# Shaping a minibinder against the Lj965 prophage protein

The starting design is a 94-residue minibinder that sets its second helix and first strand against the bacterial Lj965 prophage protein. All structures here are computed, so every effect on binding is a prediction rather than a measurement.

Target sequence: MADDALTQSDADTLLRMEKVPASADTFHFLGFGGRIEVPLVSRDEREKFSLDINRKRIALTTGYQTRARKVVVLARLDFAAPHRNPDGSEVGVPHLHLYREGYGDKWAFAVPDGILSNPADAWQVLHDFMRYCGVVENPNIVRGLFA

Starting design: MENDVIREIYELLEEYQKLMKKVKNEYEVYYLLEMFALRLFDILEERGAEIYSFSAVEKNGKLYVYLEFYDADENEKIKLKLPLYDFRDNRRKQ

Modelled complex:
Amino acid sequence: MADDALTQSDADTLLRMEKVPASADTFHFLGFGGRIEVPLVSRDEREKFSLDINRKRIALTTGYQTRARKVVVLARLDFAAPHRNPDGSEVGVPHLHLYREGYGDKWAFAVPDGILSNPADAWQVLHDFMRYCGVVENPNIVRGLFA
Amino acid sequence: MENDVIREIYELLEEYQKLMKKVKNEYEVYYLLEMFALRLFDILEERGAEIYSFSAVEKNGKLYVYLEFYDADENEKIKLKLPLYDFRDNRRKQ
Repeated sequence: MADDALTQSDADTLLRMEKVPASADTFHFLGFGGRIEVPLVSRDEREKFSLDINRKRIALTTGYQTRARKVVVLARLDFAAPHRNPDGSEVGVPHLHLYREGYGDKWAFAVPDGILSNPADAWQVLHDFMRYCGVVENPNIVRGLFA
Repeated sequence: MENDVIREIYELLEEYQKLMKKVKNEYEVYYLLEMFALRLFDILEERGAEIYSFSAVEKNGKLYVYLEFYDADENEKIKLKLPLYDFRDNRRKQ
């Protein structure tokens, strides 16, 4: 893994970069579990991203992340369990992993105020997370009837 | 010789394809999708299968369920593309 090839400046730029759908497919956000990998691209189509949503069947917790260049996690929003940072400190739930040069996605932080309008609604969290990651045109995602 | 879990999955798929021929609107399609997913998870869990991925995607007007799992009994990874419904087929009686 060429983690050292991605500077913090590049990662911050990729996170903020405007992203649009790369696929005309419709993805279903199911109520009883599932995983969606939604392809996105920059407006100039030179950078490729994936918006990943993983809805765990047991406990019905949901994780959301944006990856760049197939493998680099830029941001991940996690509702499952508290996280221990590399310095030994602990962050509660929910928390936001952000790429840090030399650490990948191991650092997590409290979710900034104003980012999540309703943390209890996984569908609204999806949309808030997309805005946070610079998604400016929504992909075709259909809310499942029991989601 | 024949993988029993795959047979069960295709039997379930056939059952739901028959139900889909009777749907009258998109709400019923999405309801059956959720029920199909729930039944499919039950089959896999009862068999102890390790699920690698599960997604429902509409491509070109057709609804598919994509499933990848490990079957420990047969010691193999299995990838299935399960066609569930065709929105472009307006013959709702079929």

The binder's strand pairs with target Thr26, His28 and Arg35 through backbone hydrogen bonds. Its helix faces target loops bearing Leu30, Phe32, Arg57, Leu145 and Phe146. Each design changes the best binder so far, called the baseline, and is compared with it.

## The helix and the paired strand

Problem 1. Binder Tyr31 rests against target Phe146, and binder Ser55 grazes target Arg35. What follows from changing tyrosine 31 to isoleucine and serine 55 to aspartate?

Solution. Predicted affinity is much lower. No reliable bound arrangement emerges, so contacts cannot show which change is responsible.

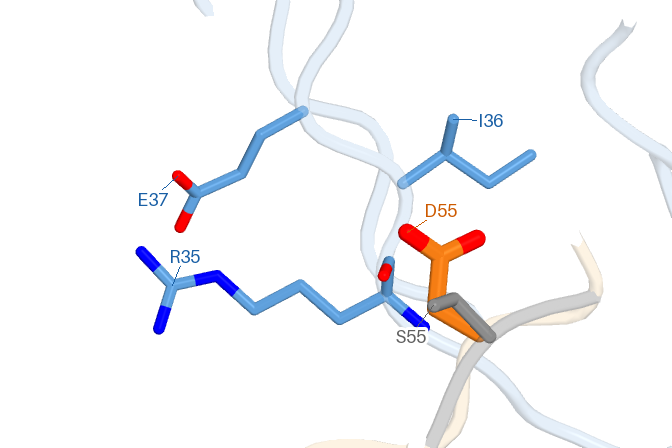
Serine 55 to aspartate near target Arg35, Ile36 and Glu37, with the old side chain gray, the new one orange and target residues blue. These views use one predicted model apiece and draw its polar contacts as dashes; the text follows the consensus of the predictions, so the two can differ.

Problem 2. Binder Tyr27 contacts target Leu145, while binder Lys59 forms a salt bridge with target Asp25. What if we change tyrosine 27 to glutamate and lysine 59 to glutamate?

Solution. The pair is predicted to be very damaging. Binder Glu27 hardly reaches the leucine, and Glu59 puts negative charge beside the aspartate. Lost packing and repulsion probably both contribute.

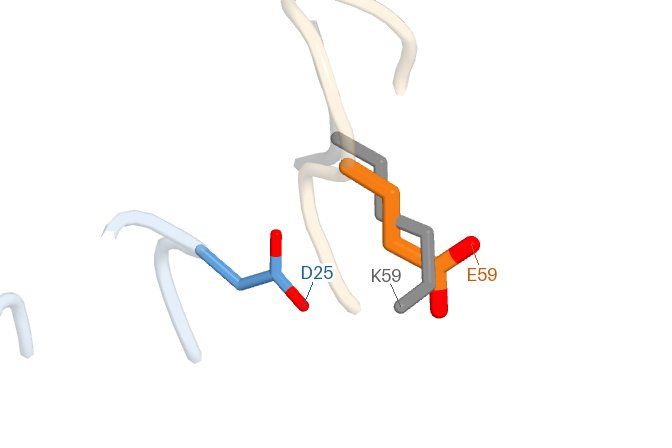
Lysine 59 to glutamate beside target Asp25.

Problem 3. Besides pairing through their backbones, binder Phe54 touches target Leu30 and binder Glu58 hydrogen-bonds to target His28. How do phenylalanine 54 to tryptophan and glutamate 58 to aspartate fare?

Solution. This design has lower predicted affinity. Those contacts survive, and the tryptophan adds target Gly33 and Gly34. However, binder Tyr30 loses target Leu145, and binder Glu34 loses its hydrogen bond to target Gly31, suggesting that the helix shifts.

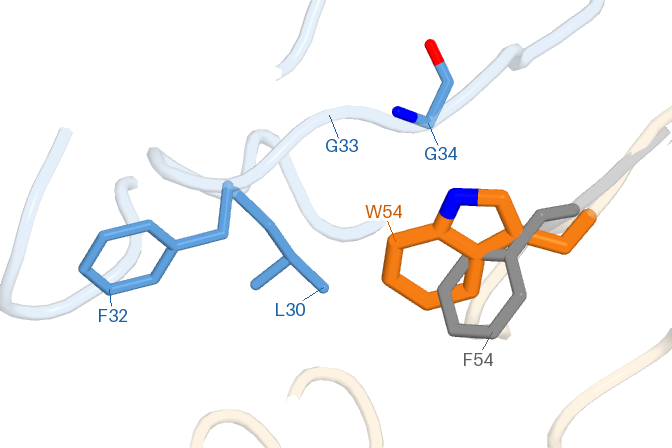
Phenylalanine 54 to tryptophan near target Leu30, Phe32, Gly33 and Gly34.

Problem 4. Binder Glu45 makes a salt bridge with target Arg57, and binder Glu58 bonds to target Thr26 and His28. What do glutamate 45 to leucine and glutamate 58 to isoleucine do?

Solution. Together they are predicted to be very harmful, and the binder's placement becomes uncertain. A plausible reason is that hydrocarbon side chains cannot replace polar bonds.

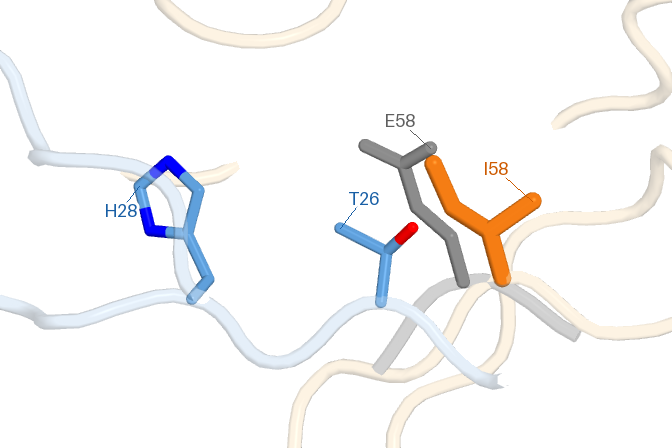
Glutamate 58 to isoleucine near target Thr26 and His28.

## The helix face at target Phe32 and Phe146

Problem 5. Binder Leu38 lies against target Phe32, while binder Ser55 skims target Arg35. What comes of leucine 38 to aspartate with serine 55 to aspartate?

Solution. Predicted affinity is far lower, with no dependable complex to inspect. Charge beside the phenylalanine may be costly, though the serine change could also contribute.

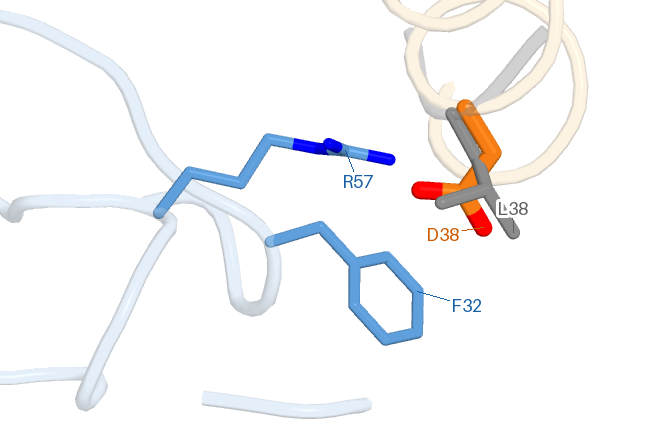
Leucine 38 to aspartate, overlaid on the baseline's pose, near target Phe32 and Arg57.

Problem 6. Binder Leu38 meets target Phe32, and binder Lys59 pairs with target Asp25. What about leucine 38 to tyrosine and lysine 59 to asparagine?

Solution. The changes are predicted to be strongly damaging. The tyrosine contacts target Phe146 instead, and the asparagine replaces the salt bridge with a hydrogen bond. Binder Glu34 also loses its bond to target Gly31, so the larger ring may fit poorly.

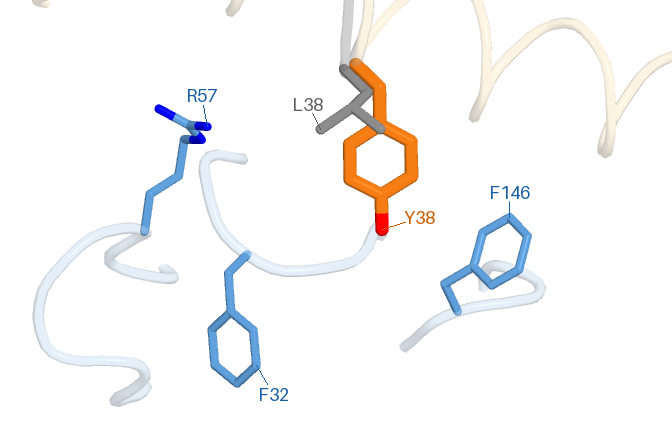
Leucine 38 to tyrosine among target Phe32, Arg57 and Phe146.

Problem 7. Binder Met35 touches target Phe146, and binder Glu45 pairs with target Arg57. What happens with methionine 35 to phenylalanine and glutamate 45 to lysine?

Solution. The combination is predicted to be harmful. The new ring still meets target Phe146, but the lysine finds no lasting partner. The missing salt bridge is a likely cost, although neither change is isolated.

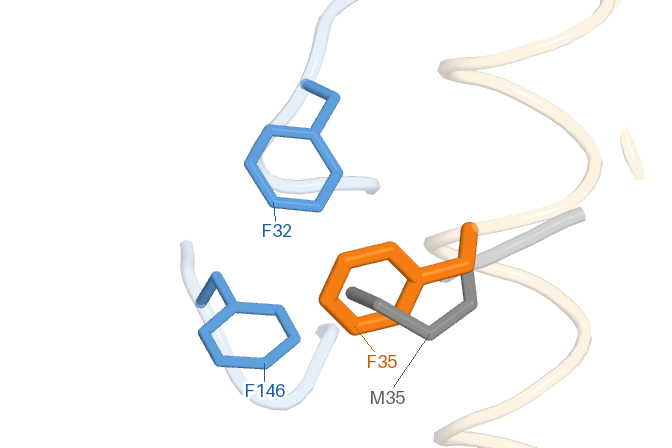
Methionine 35 to phenylalanine near target Phe32 and Phe146.

Problem 8. Binder Tyr27 and Leu38 cover target Leu145 and Phe32, respectively. How does the design respond to tyrosine 27 to proline and leucine 38 to glutamate?

Solution. Its predicted affinity is much lower. Neither the proline nor binder Tyr30 holds target Leu145, and the glutamate trades target Phe32 for a salt bridge with target Arg57. That bridge apparently cannot repay the lost packing, and proline may distort the helix.

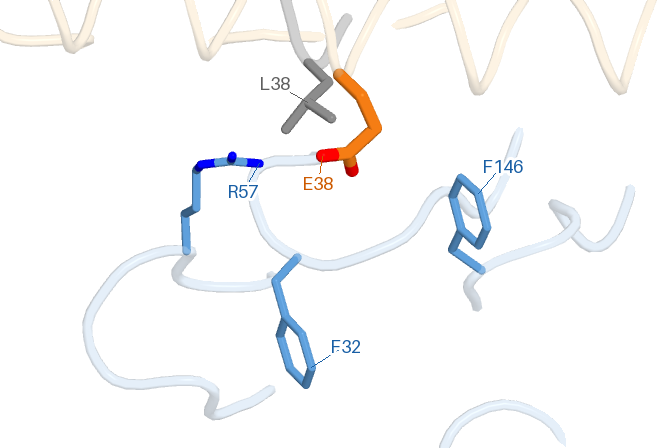
Leucine 38 to glutamate among target Phe32, Arg57 and Phe146.

## Around target His28 and Arg57

Problem 9. Binder Tyr30 touches target His28, Val142 and Leu145, while binder Glu58 bonds to target Thr26 and His28. What results from tyrosine 30 to phenylalanine and glutamate 58 to serine?

Solution. The pair is predicted to be tolerated, leaving things about level, and the baseline stays. Phenylalanine keeps the ring contacts and serine keeps the hydrogen bonds, suggesting that the tyrosine's hydroxyl and the glutamate's charge are dispensable.

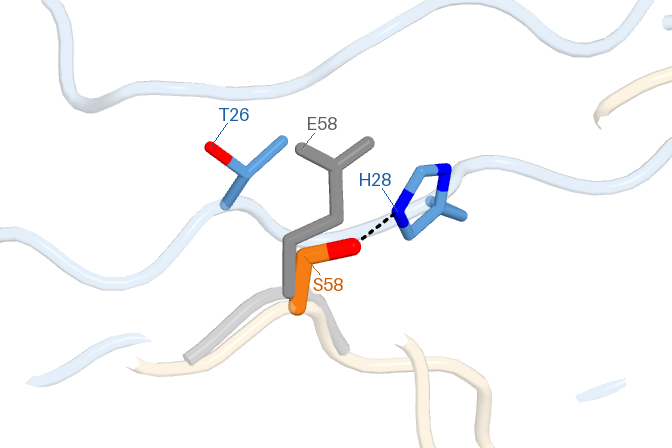
Glutamate 58 to serine near target Thr26 and His28.

Problem 10. Binder Asp42 forms a salt bridge with target Arg57, and binder Glu58 hydrogen-bonds to target His28. What do aspartate 42 to tryptophan and glutamate 58 to lysine bring?

Solution. Far lower predicted affinity follows. The tryptophan only brushes the arginine, while the lysine keeps backbone pairing but loses the histidine bond. Either polar loss could account for the drop.

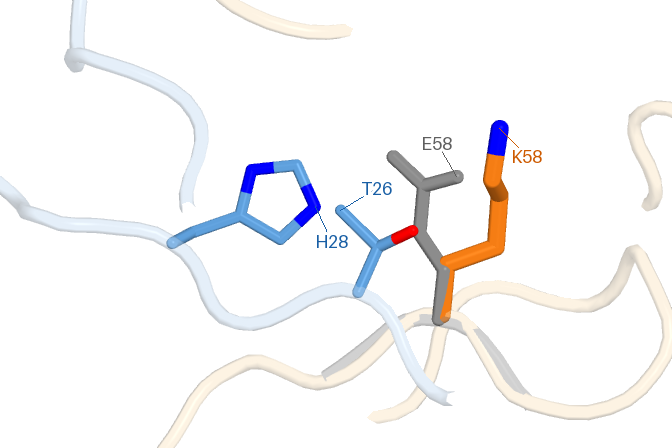
Glutamate 58 to lysine near target Thr26 and His28.

Problem 11. Binder Glu45 pairs with target Arg57, and binder Val57 sits against target Asp25 and Phe27. How do glutamate 45 to aspartate and valine 57 to isoleucine fare?

Solution. Predicted affinity is higher, and this design becomes the baseline. Both positions keep their partners, although binder Asp42 loses its salt bridge and binder Phe41 loses target Gly33. Isoleucine may fill its space better, but the contacts do not clearly explain the gain.

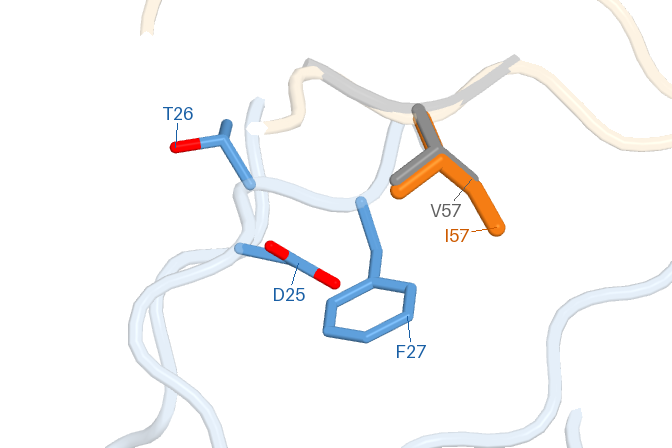
Valine 57 to isoleucine beside target Asp25, Thr26 and Phe27.

## The target's loops and adjoining strand

Problem 12. Binder Glu34 touches target Leu30, Phe32 and Phe146 and hydrogen-bonds to the backbones of target Gly31 and Leu145. Binder Ala56 pairs with target His28. What follows from glutamate 34 to tyrosine and alanine 56 to valine?

Solution. These changes are predicted to be very harmful. Valine keeps the pairing and reaches target Leu30, but tyrosine loses the loop hydrogen bonds, and binder Tyr31 and Leu33 lose their contacts. Added bulk probably unseats the helix.

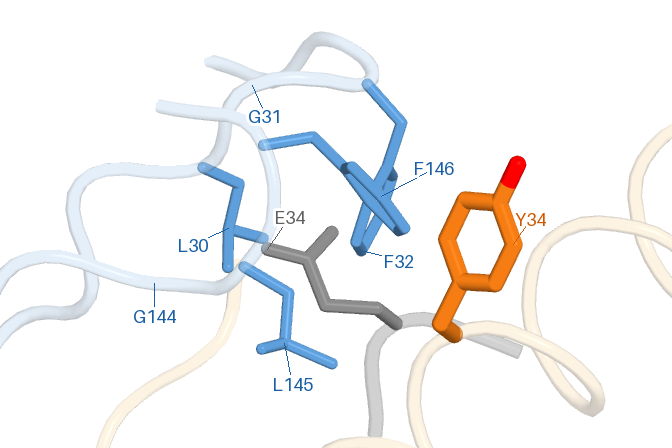
Glutamate 34 to tyrosine amid target Leu30 through Phe32 and Gly144 through Phe146.

Problem 13. Binder Met35 contacts target Phe146, and binder Asp45 forms a salt bridge with target Arg57. What about methionine 35 to phenylalanine with aspartate 45 to glutamine?

Solution. Predicted affinity is lower despite added contacts elsewhere. The ring retains target Phe146, while glutamine offers the arginine only a hydrogen bond. Lost charge may matter, but this design shares its phenylalanine with Problem 7, so the ring could also be responsible.

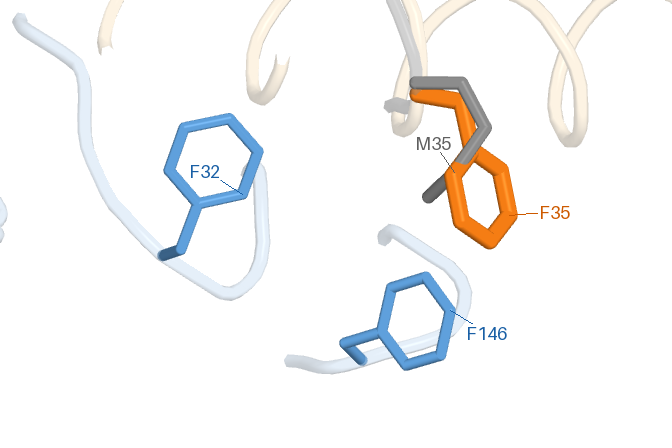
Methionine 35 to phenylalanine beside target Phe32 and Phe146.

Problem 14. Binder Glu34 links the backbones of target Gly31 and Leu145, and binder Phe54 touches target Leu30. What is the effect of glutamate 34 to aspartate and phenylalanine 54 to tyrosine?

Solution. The pair is predicted to be damaging. Tyrosine preserves the old ring's contacts, but aspartate keeps only target Leu145 and Phe146. It seems too short to span both loops.

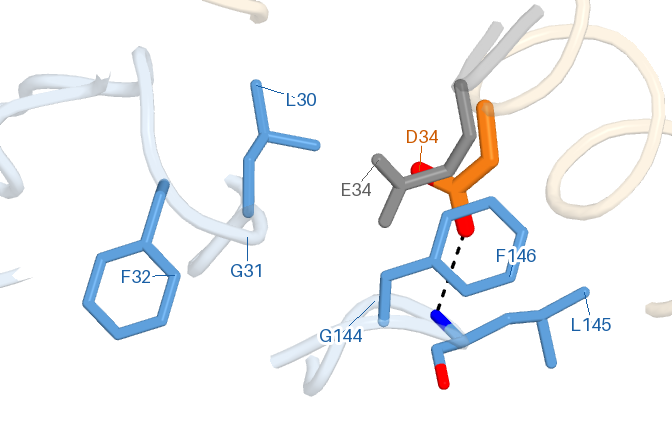
Glutamate 34 to aspartate amid target Leu30 through Phe32 and Gly144 through Phe146.

Problem 15. Binder Leu33 nestles against target His28 and Leu30, and binder Glu58 bonds to the same histidine. What do leucine 33 to valine and glutamate 58 to histidine do?

Solution. Predicted affinity is much lower, and the binder has no convincing placement. Both changes could disturb the fit around target His28, but no contacts are available to confirm this.

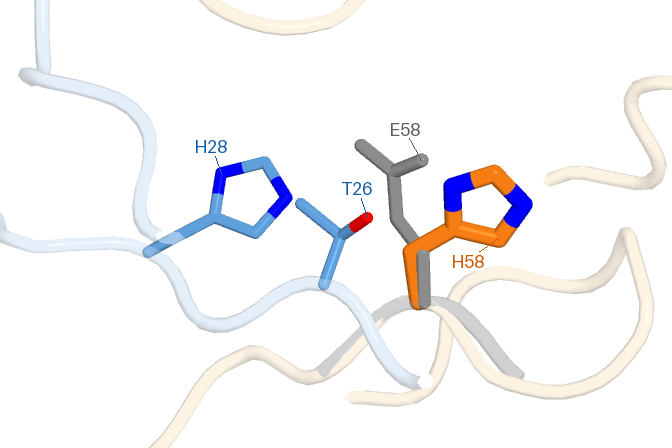
Glutamate 58 to histidine near target Thr26 and His28.

Problem 16. Binder Phe41 leans on target Arg57, and binder Lys59 forms a salt bridge with target Asp25. What comes of phenylalanine 41 to tryptophan and lysine 59 to arginine?

Solution. The pair is predicted to be advantageous and joins the baseline. Both residues keep those contacts, and tryptophan also touches target Gly33 and hydrogen-bonds to its backbone. Binder Asp42 regains its salt bridge. The indole's NH, which phenylalanine lacks, plausibly helps, though the arginine may share the credit.

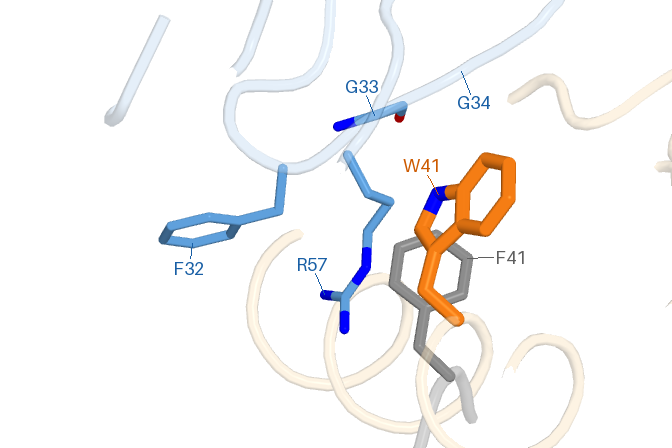
Phenylalanine 41 to tryptophan near target Phe32, Gly33, Gly34 and Arg57.

## The whole interface

The best design carries Trp41, Asp45, Ile57 and Arg59. Its interface is modeled with confidence, and its predicted affinity is far higher than the starting design's.

Final design: MENDVIREIYELLEEYQKLMKKVKNEYEVYYLLEMFALRLWDILDERGAEIYSFSAIERNGKLYVYLEFYDADENEKIKLKLPLYDFRDNRRKQ

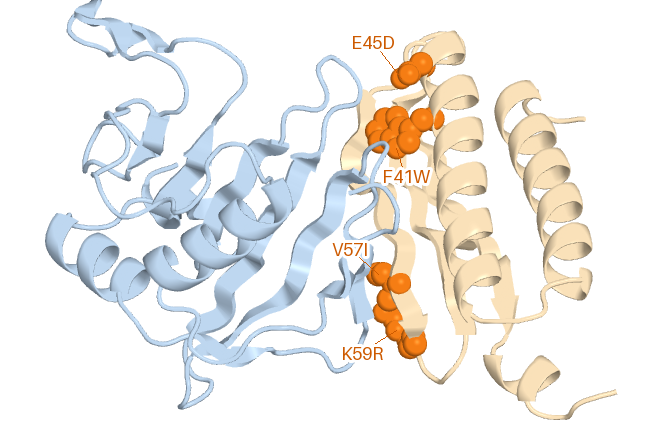
The final complex, with the target pale blue, the binder pale orange and side chains that differ from the start as orange spheres.

On the binder's helix, the predictions favor aromatic or hydrophobic side chains at 27, 30, 31, 33 and 35, leucine at 38, and glutamate at 34 to span the target's loops. Near target Arg57, they favor tryptophan at binder position 41 and aspartates at 42 and 45.

On the binder's strand, they favor backbone pairing at 54, 56 and 58, isoleucine at 57, glutamate or serine at 58 to bond with target His28, and positive charge at 59 facing target Asp25.

They disfavor designs that put charge on hydrophobic contacts, remove acids facing target Arg57, or resize binder Glu34. Because the changes come in pairs, each preference for a single position remains an inference.